# A nanobody against a Micromonospora AP2 domain-containing protein

## The starting interface

The starting design was a nanobody (VHH) set against a helix and the neighbouring strands of its target, an AP2 domain-containing protein from Micromonospora.

Target sequence: MIVEQHWWNGDRTVRGRRDVYIRTDGQRWEVQAQIGGESGRSRVQECPSRAAATILADAWRGNHPAWRELPH

Starting nanobody: QVQLQESGGGLVQPGGSLRLSCAASGDISSFLVLGWYRQSPGKQRELVATIASNGKQNHVYSVKGRFTISRENAKNAWYLQMNSLKPEDTGVYYCHAYNEFQPLSWGQGTQVTVSS

In silico complex, binder last:
């Protein structure tokens, strides 16, 4: 699976850091919420399409103004 | 852990309406995202709609304009109003809740059948 999109909530602390990823292998799509940076906790949901993954990733980011898309 | 239970499924003719309910065993105001998914025979479970803690709703293209997600925090419940139902909407509908502090929560499912 490769990263298609990646967002970060702008929080530089390990405890407060949140990341959201859209991942794909060309057939399968996943949204991952990463809580507490690389060594933290993950929540993963499989999606049938890019469109569904995009909707879910937006929902999991909520309305917080500090989210920014990162290069991958 | 919060337990989820779906209700309101049934058999309905094309063009008909159903209202699904998800009842939670605890306070839902802390969940970031509440949602509905469905699964047709032989297919993967797919997203139908979400509602965020701030009230922002999203619906997948195939149901936009026909289905409406809503929430009632005082009753620890959320709903899917399904109008203009089509045979393609047939499947088992699951409610879903996302919270950073708990494993992802799913209900047991309620069957919706749209057939003449």

All structures and binding effects here came from computation, not experiment. Residues are numbered sequentially along each chain, without an antibody numbering scheme.

Along the target's helix, nanobody L47 and N58 lay against I55, and nanobody T50 against A59. V33 of CDR1 met target A59 and W60, while K56 of CDR2 formed a salt bridge with target D58.

CDR3 covered the strands. Its Y98 rested against target R43 and W60, and its L104 against R43. Nanobody E100 touched target I35, paired with the charge of R18 and made backbone hydrogen bonds to R41 and R43. From the framework, Y37 and W106 met target Q45, and E46 met target P48.

Each mutant was built from the incumbent, the best design up to that point, and compared with it.

## CDR3 beside target R43

P103->V + L104->F was predicted to impair binding. In the starting nanobody, P103 had only grazed target R43, while L104 lay against it. The mutant could not be placed reliably, so its contacts were unknown. Losing proline's rigidity or adding a bulky ring may have disturbed the loop.

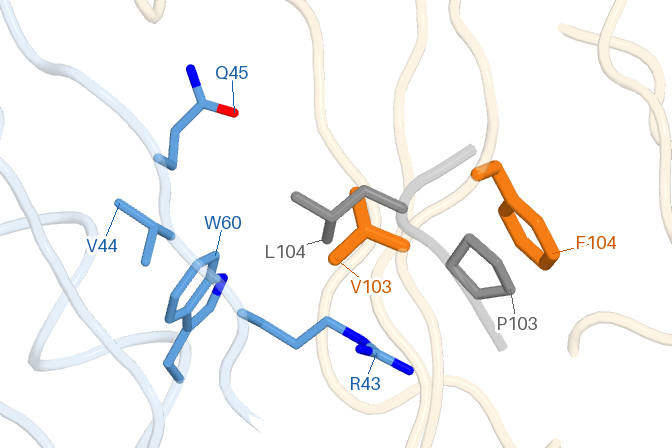
P103->V + L104->F overlaid on the incumbent's pose near target R43, V44, Q45 and W60, with old side chains gray, new ones orange and target residues blue. Dashes in these pictures mark polar contacts in a single prediction; the discussion ignores those that don't recur across predictions.

F101->E + Q102->E left predicted binding about the same. Nanobody position 101 still only brushed target R41 and R43, and position 102 kept its backbone hydrogen bond to R43, a bond that needs no particular side chain. Neither glutamate formed a salt bridge, so being near arginines was apparently not enough. The swaps were dropped.

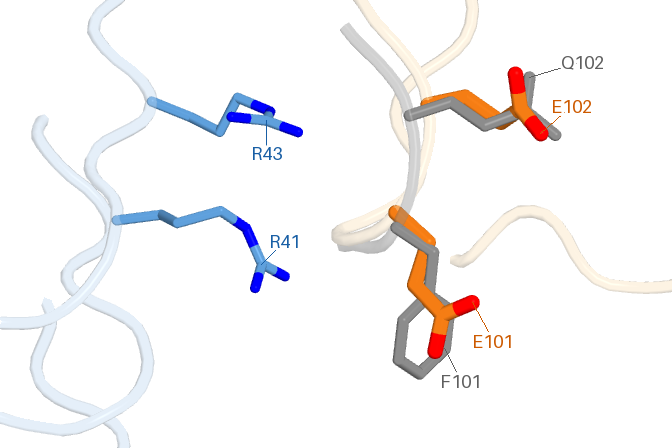
F101->E + Q102->E beside target R41 and R43.

The mutant A52->T + Y98->F + L104->D was predicted to bind worse. Nanobody A52 had made no steady contact, whereas Y98 and L104 had both leaned on target R43. With no trustworthy model of the new complex, the loss could not be assigned to any one swap. Even a residue without target contacts can matter by shaping its loop.

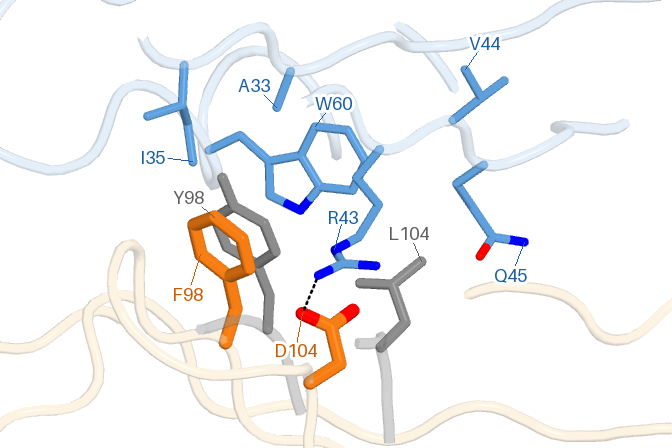
Y98->F and L104->D among target A33, I35, R43, Q45 and W60.

## The helix and the adjoining strands

T50->Y + N58->S + H96->T was predicted to diminish binding, leaving the starting design as incumbent. Nanobody T50 and N58 had sat against target A59 and I55, with H96 at the edge of target Q45. The mutant's placement was uncertain. Tyrosine may have crowded the helix, or serine may have been too short to reach it.

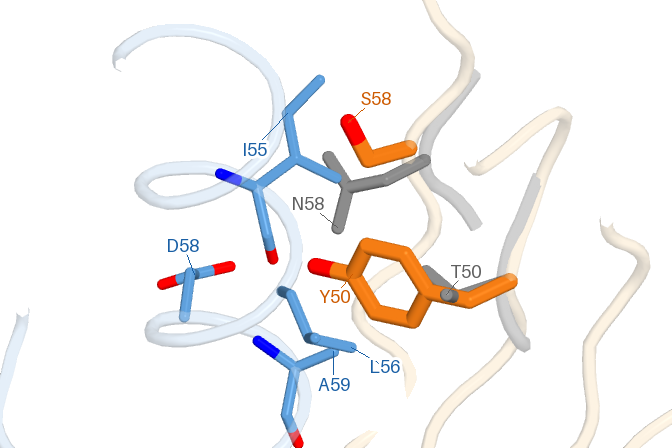
T50->Y and N58->S overlaid on the incumbent's pose beside target I55, L56, D58 and A59.

With N58->R + Y98->F + E100->W, the nanobody was predicted to bind far better, and this mutant became the incumbent. Its R58 kept the contact with target I55, extended to A59 and formed a salt bridge with target D58, replacing the one from nanobody K56. Arginine suits such a site because its long stem can lie on nonpolar residues while its tip meets an acid.

In CDR3, W100 gave up glutamate's salt bridge and spread its ring across target R18, V20, A33, I35 and W67. Nanobody F98, lacking tyrosine's hydroxyl, stayed on target W60 and exchanged R43 for A33. Nanobody L32 and F101 also gained contacts, with target W60 and R18 respectively. Burying this largely hydrophobic surface plausibly helped, although no swap could be credited alone.

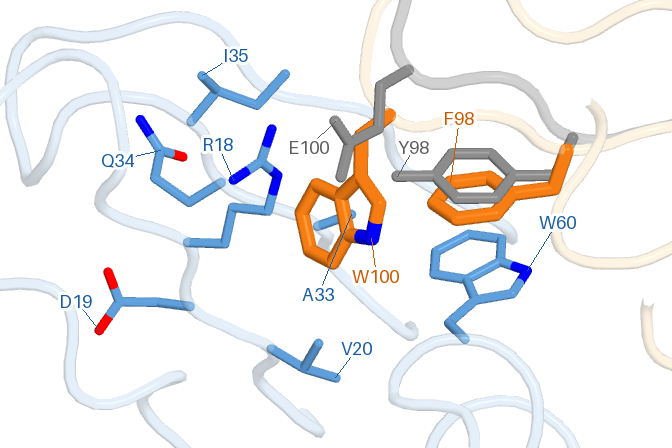
E100->W and Y98->F with target R18, V20, A33, I35 and W60.

V33->L + F98->W + W100->F was predicted to impair binding severely. In the incumbent, V33 had met target A59 and W60, while F98 and W100 covered the patch around target A33. No dependable arrangement emerged for the mutant. Every replacement was hydrophobic, which suggested that size and shape mattered as well as nonpolar character.

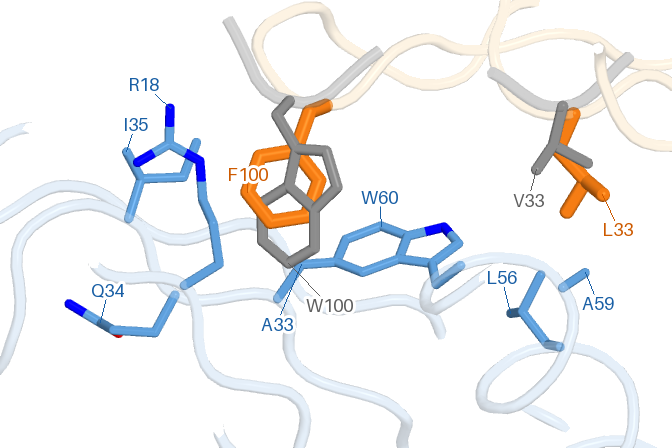
W100->F and V33->L near target R18, A33, I35, A59 and W60.

For F98->I + W100->A + L104->M, the prediction was far worse binding. The swaps removed the rings that had covered target V20, A33, I35, W60 and W67, and changed the leucine beside target R43. New contacts could not be established, but alanine could hardly have filled the space left by tryptophan.

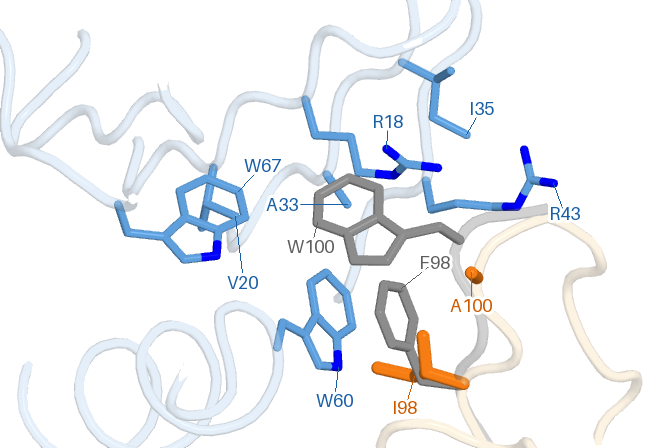
W100->A and F98->I overlaid on the incumbent's pose among target V20, A33, I35, W60 and W67.

## Loop contacts around target R18, D58 and W60

N54->L + F101->H + L104->Y made little difference to predicted binding and was not kept. Nanobody H101 hydrogen-bonded to target R18, where phenylalanine had simply rested. Y104 had less contact with target R43 than leucine had, and L54 lost a marginal touch with target N63. Framework Q44 gained a hydrogen bond to the backbone of target C47. Small gains and losses may have cancelled.

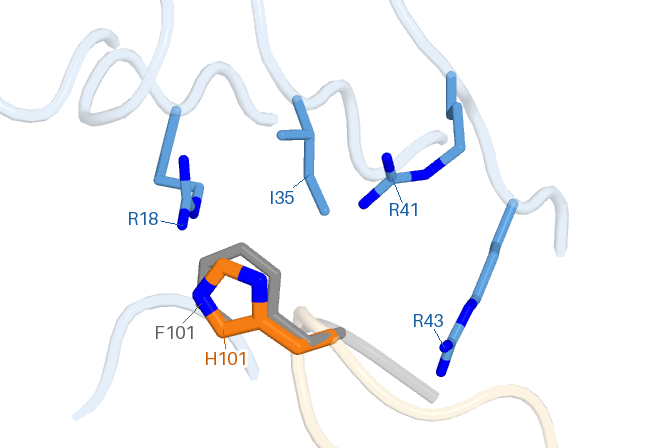
F101->H beside target R18, I35, R41 and R43.

The mutant L32->M + V33->I + P103->Q was predicted to bind about as well as the incumbent, which stayed. Nanobody M32 and I33 preserved the CDR1 contacts with the helix, and Q103 only skimmed target R43 and Q45. Elsewhere, nanobody W100 reached target W60, F101 gained a backbone hydrogen bond to target R43, and Y37 traded its nonpolar contact with target Q45 for a hydrogen bond. Nanobody T50 and R58 lost their contacts with target A59 and I55, respectively. The interface seemed to absorb these swaps through small rearrangements.

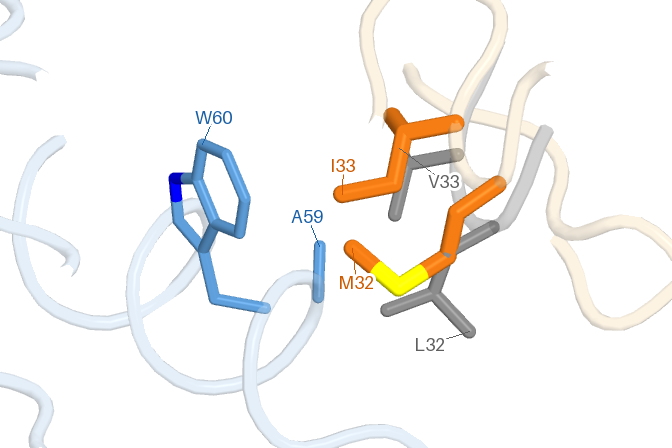
V33->I and L32->M against target A59 and W60.

V33->L + R58->G was predicted to diminish binding sharply. Glycine removed the side chain that had spanned target I55, D58 and A59, along with its salt bridge, and the mutant had no reliable placement. That loss was a plausible cause, but leucine at nanobody position 33, beside target A59 and W60, might also have fitted poorly.

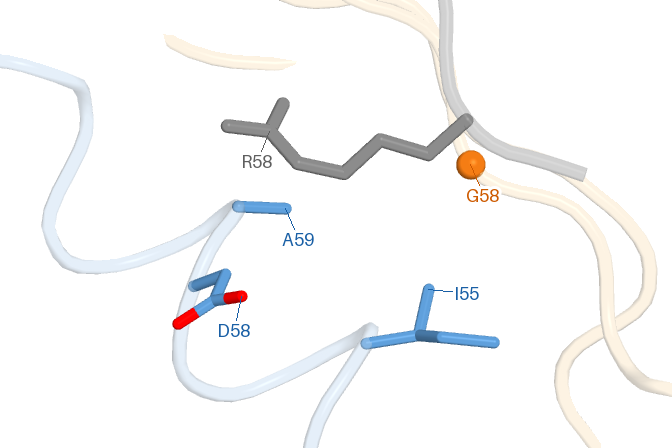
R58->G beside target I55, D58 and A59.

Far worse binding was predicted for N54->Q + F98->T. Nanobody N54 had scarcely reached target N63, whereas F98 had lain against target A33 and W60. The new contacts were unresolved. Because position 54 had changed earlier without net harm, replacing the ring with small, polar threonine was the likelier cause.

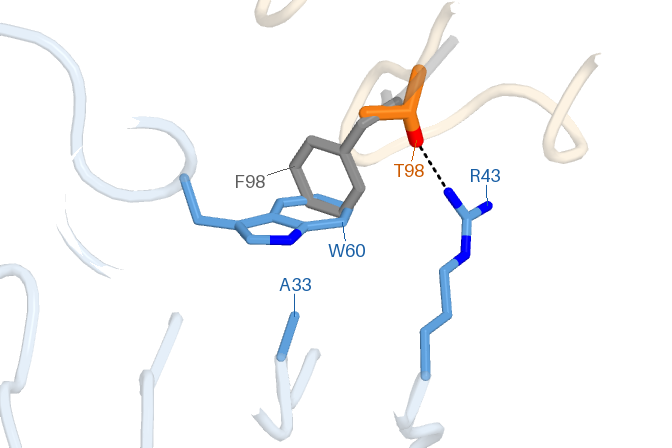
F98->T near target A33, R43 and W60.

## Target charges at R43, D58 and R18

The single swap L104->D was predicted to improve binding and was carried into a new incumbent. Leucine had merely lain against target R43, but aspartate formed a salt bridge with it, and nanobody F98 gained contact with the same arginine. Charge pairing was the probable reason for the gain. This swap had also been in the unfavorable A52->T + Y98->F + L104->D mutant, a reminder that a combination's result need not apply to each member or in another background.

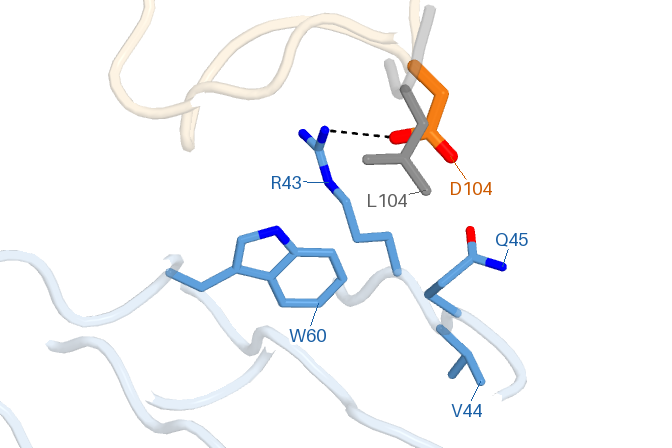
L104->D with target R43, V44, Q45 and W60.

R58->N + F98->L was predicted to bind much worse than this incumbent. Restoring asparagine removed the charge that had paired with target D58, and leucine replaced the flat ring lying against target A33, R43 and W60. The complex could not be modelled with confidence, and either change, or both, might have been responsible.

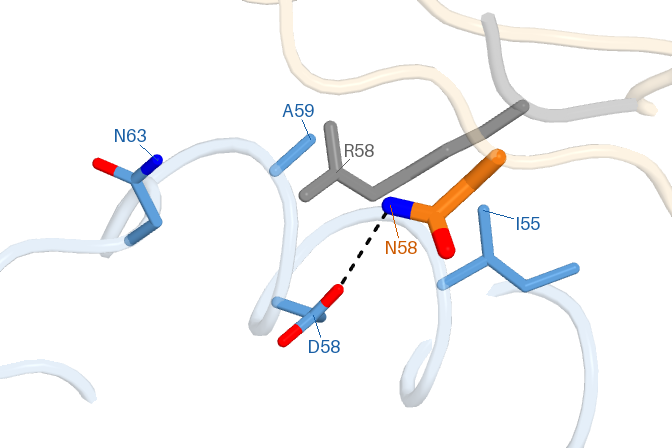
R58->N beside target I55, D58, A59 and N63.

Predicted binding held roughly steady with N99->L + F101->Y, and neither swap was retained. Nanobody position 99 kept its backbone hydrogen bond to target R43. Y101 stayed against target R18, reached I35 and hydrogen-bonded to the backbone of R15. The contacts did not explain why these additions brought no benefit.

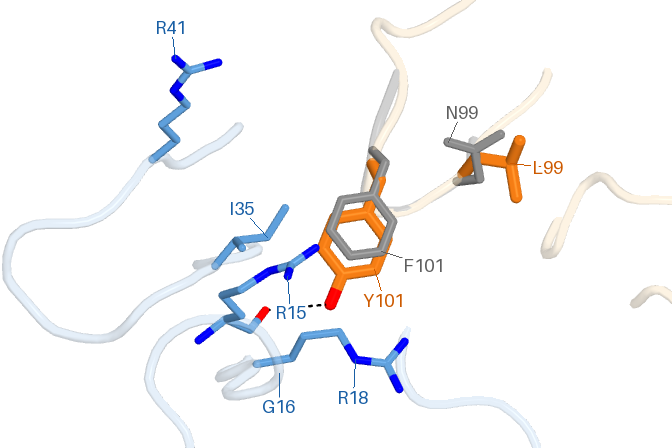
N99->L + F101->Y near target R15, R18, I35 and R41.

N99->D + F101->E was predicted to boost binding, and both swaps joined the incumbent. Nanobody D99 preserved the backbone bond to target R43, while E101 turned the contact with target R18 into a salt bridge. That bridge offered a likely explanation, though the added charge at 99 may also have suited this arginine-rich surface. E101 had formed no such bridge in the earlier F101->E + Q102->E mutant, perhaps because nanobody E100 was then still paired with R18.

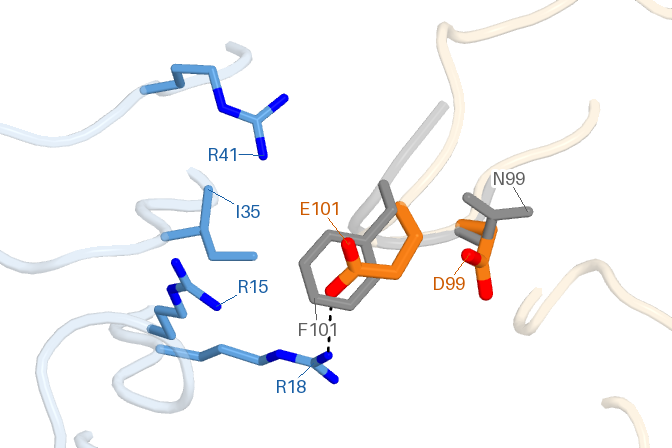
N99->D + F101->E near target R15, R18, I35 and R41.

W100->S + D104->V was predicted to impair binding greatly, so the incumbent stood. Its W100 had covered target R18, V20, A33, Q34, I35 and W67 and hydrogen-bonded to the backbone of target W60, while its D104 paired with target R43. The mutant's position was uncertain, but serine lacked the surface and valine the charge to reproduce those interactions.

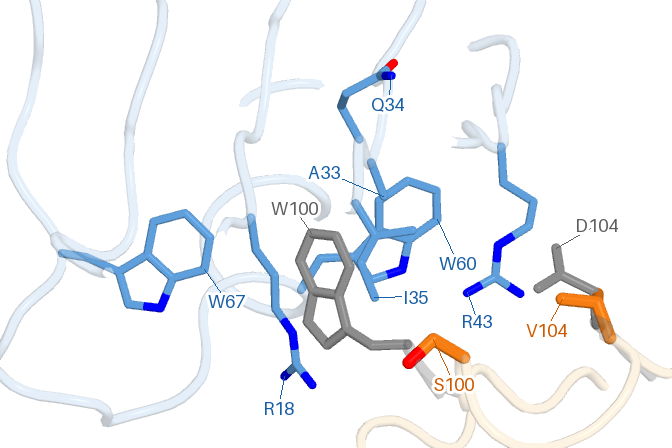
W100->S + D104->V overlaid on the incumbent's pose among target R18, A33, I35, R43, W60 and W67.

## The interface as a whole

The best design overall was: QVQLQESGGGLVQPGGSLRLSCAASGDISSFLVLGWYRQSPGKQRELVATIASNGKQRHVYSVKGRFTISRENAKNAWYLQMNSLKPEDTGVYYCHAFDWEQPDSWGQGTQVTVSS

It carried N58->R + Y98->F + N99->D + E100->W + F101->E + L104->D. Its interface was modelled with confidence, and it was predicted to bind far better than the starting nanobody.

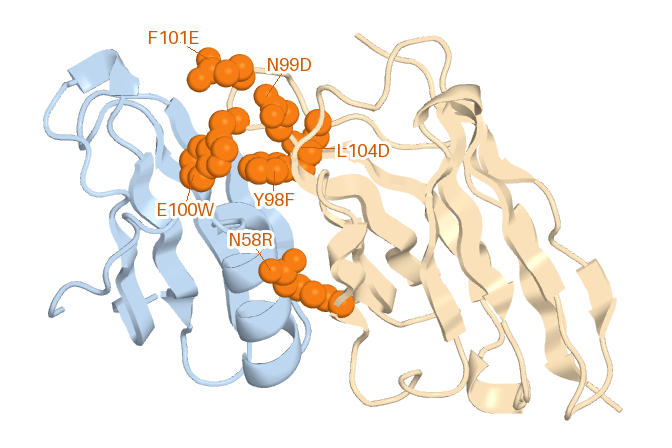
The whole final complex, with the target pale blue, the nanobody pale orange and side chains that differ from the start as orange spheres.

The predictions favored an aromatic centre in CDR3, with tryptophan at 100 over target V20, A33, I35 and W67, and phenylalanine at 98 against target A33, R43 and W60. Around it they favored complementary charges on the nanobody: arginine at 58 for target D58, aspartate at 104 for target R43, and glutamate at 101 for target R18, accompanied by aspartate at 99.

Nanobody positions 99 and 102 bonded to target R43 through their backbones and accepted different side chains. Nonpolar nanobody residues at 32, 33 and 47 covered the helix, while framework Y37 and W106 lay against target Q45.

The predictions argued against shrinking W100, replacing F98 with a larger or nonaromatic residue, or removing R58 from the nanobody, and they cast doubt on leucine at 33. Each of those warnings came from combined swaps, so the individual costs remained uncertain.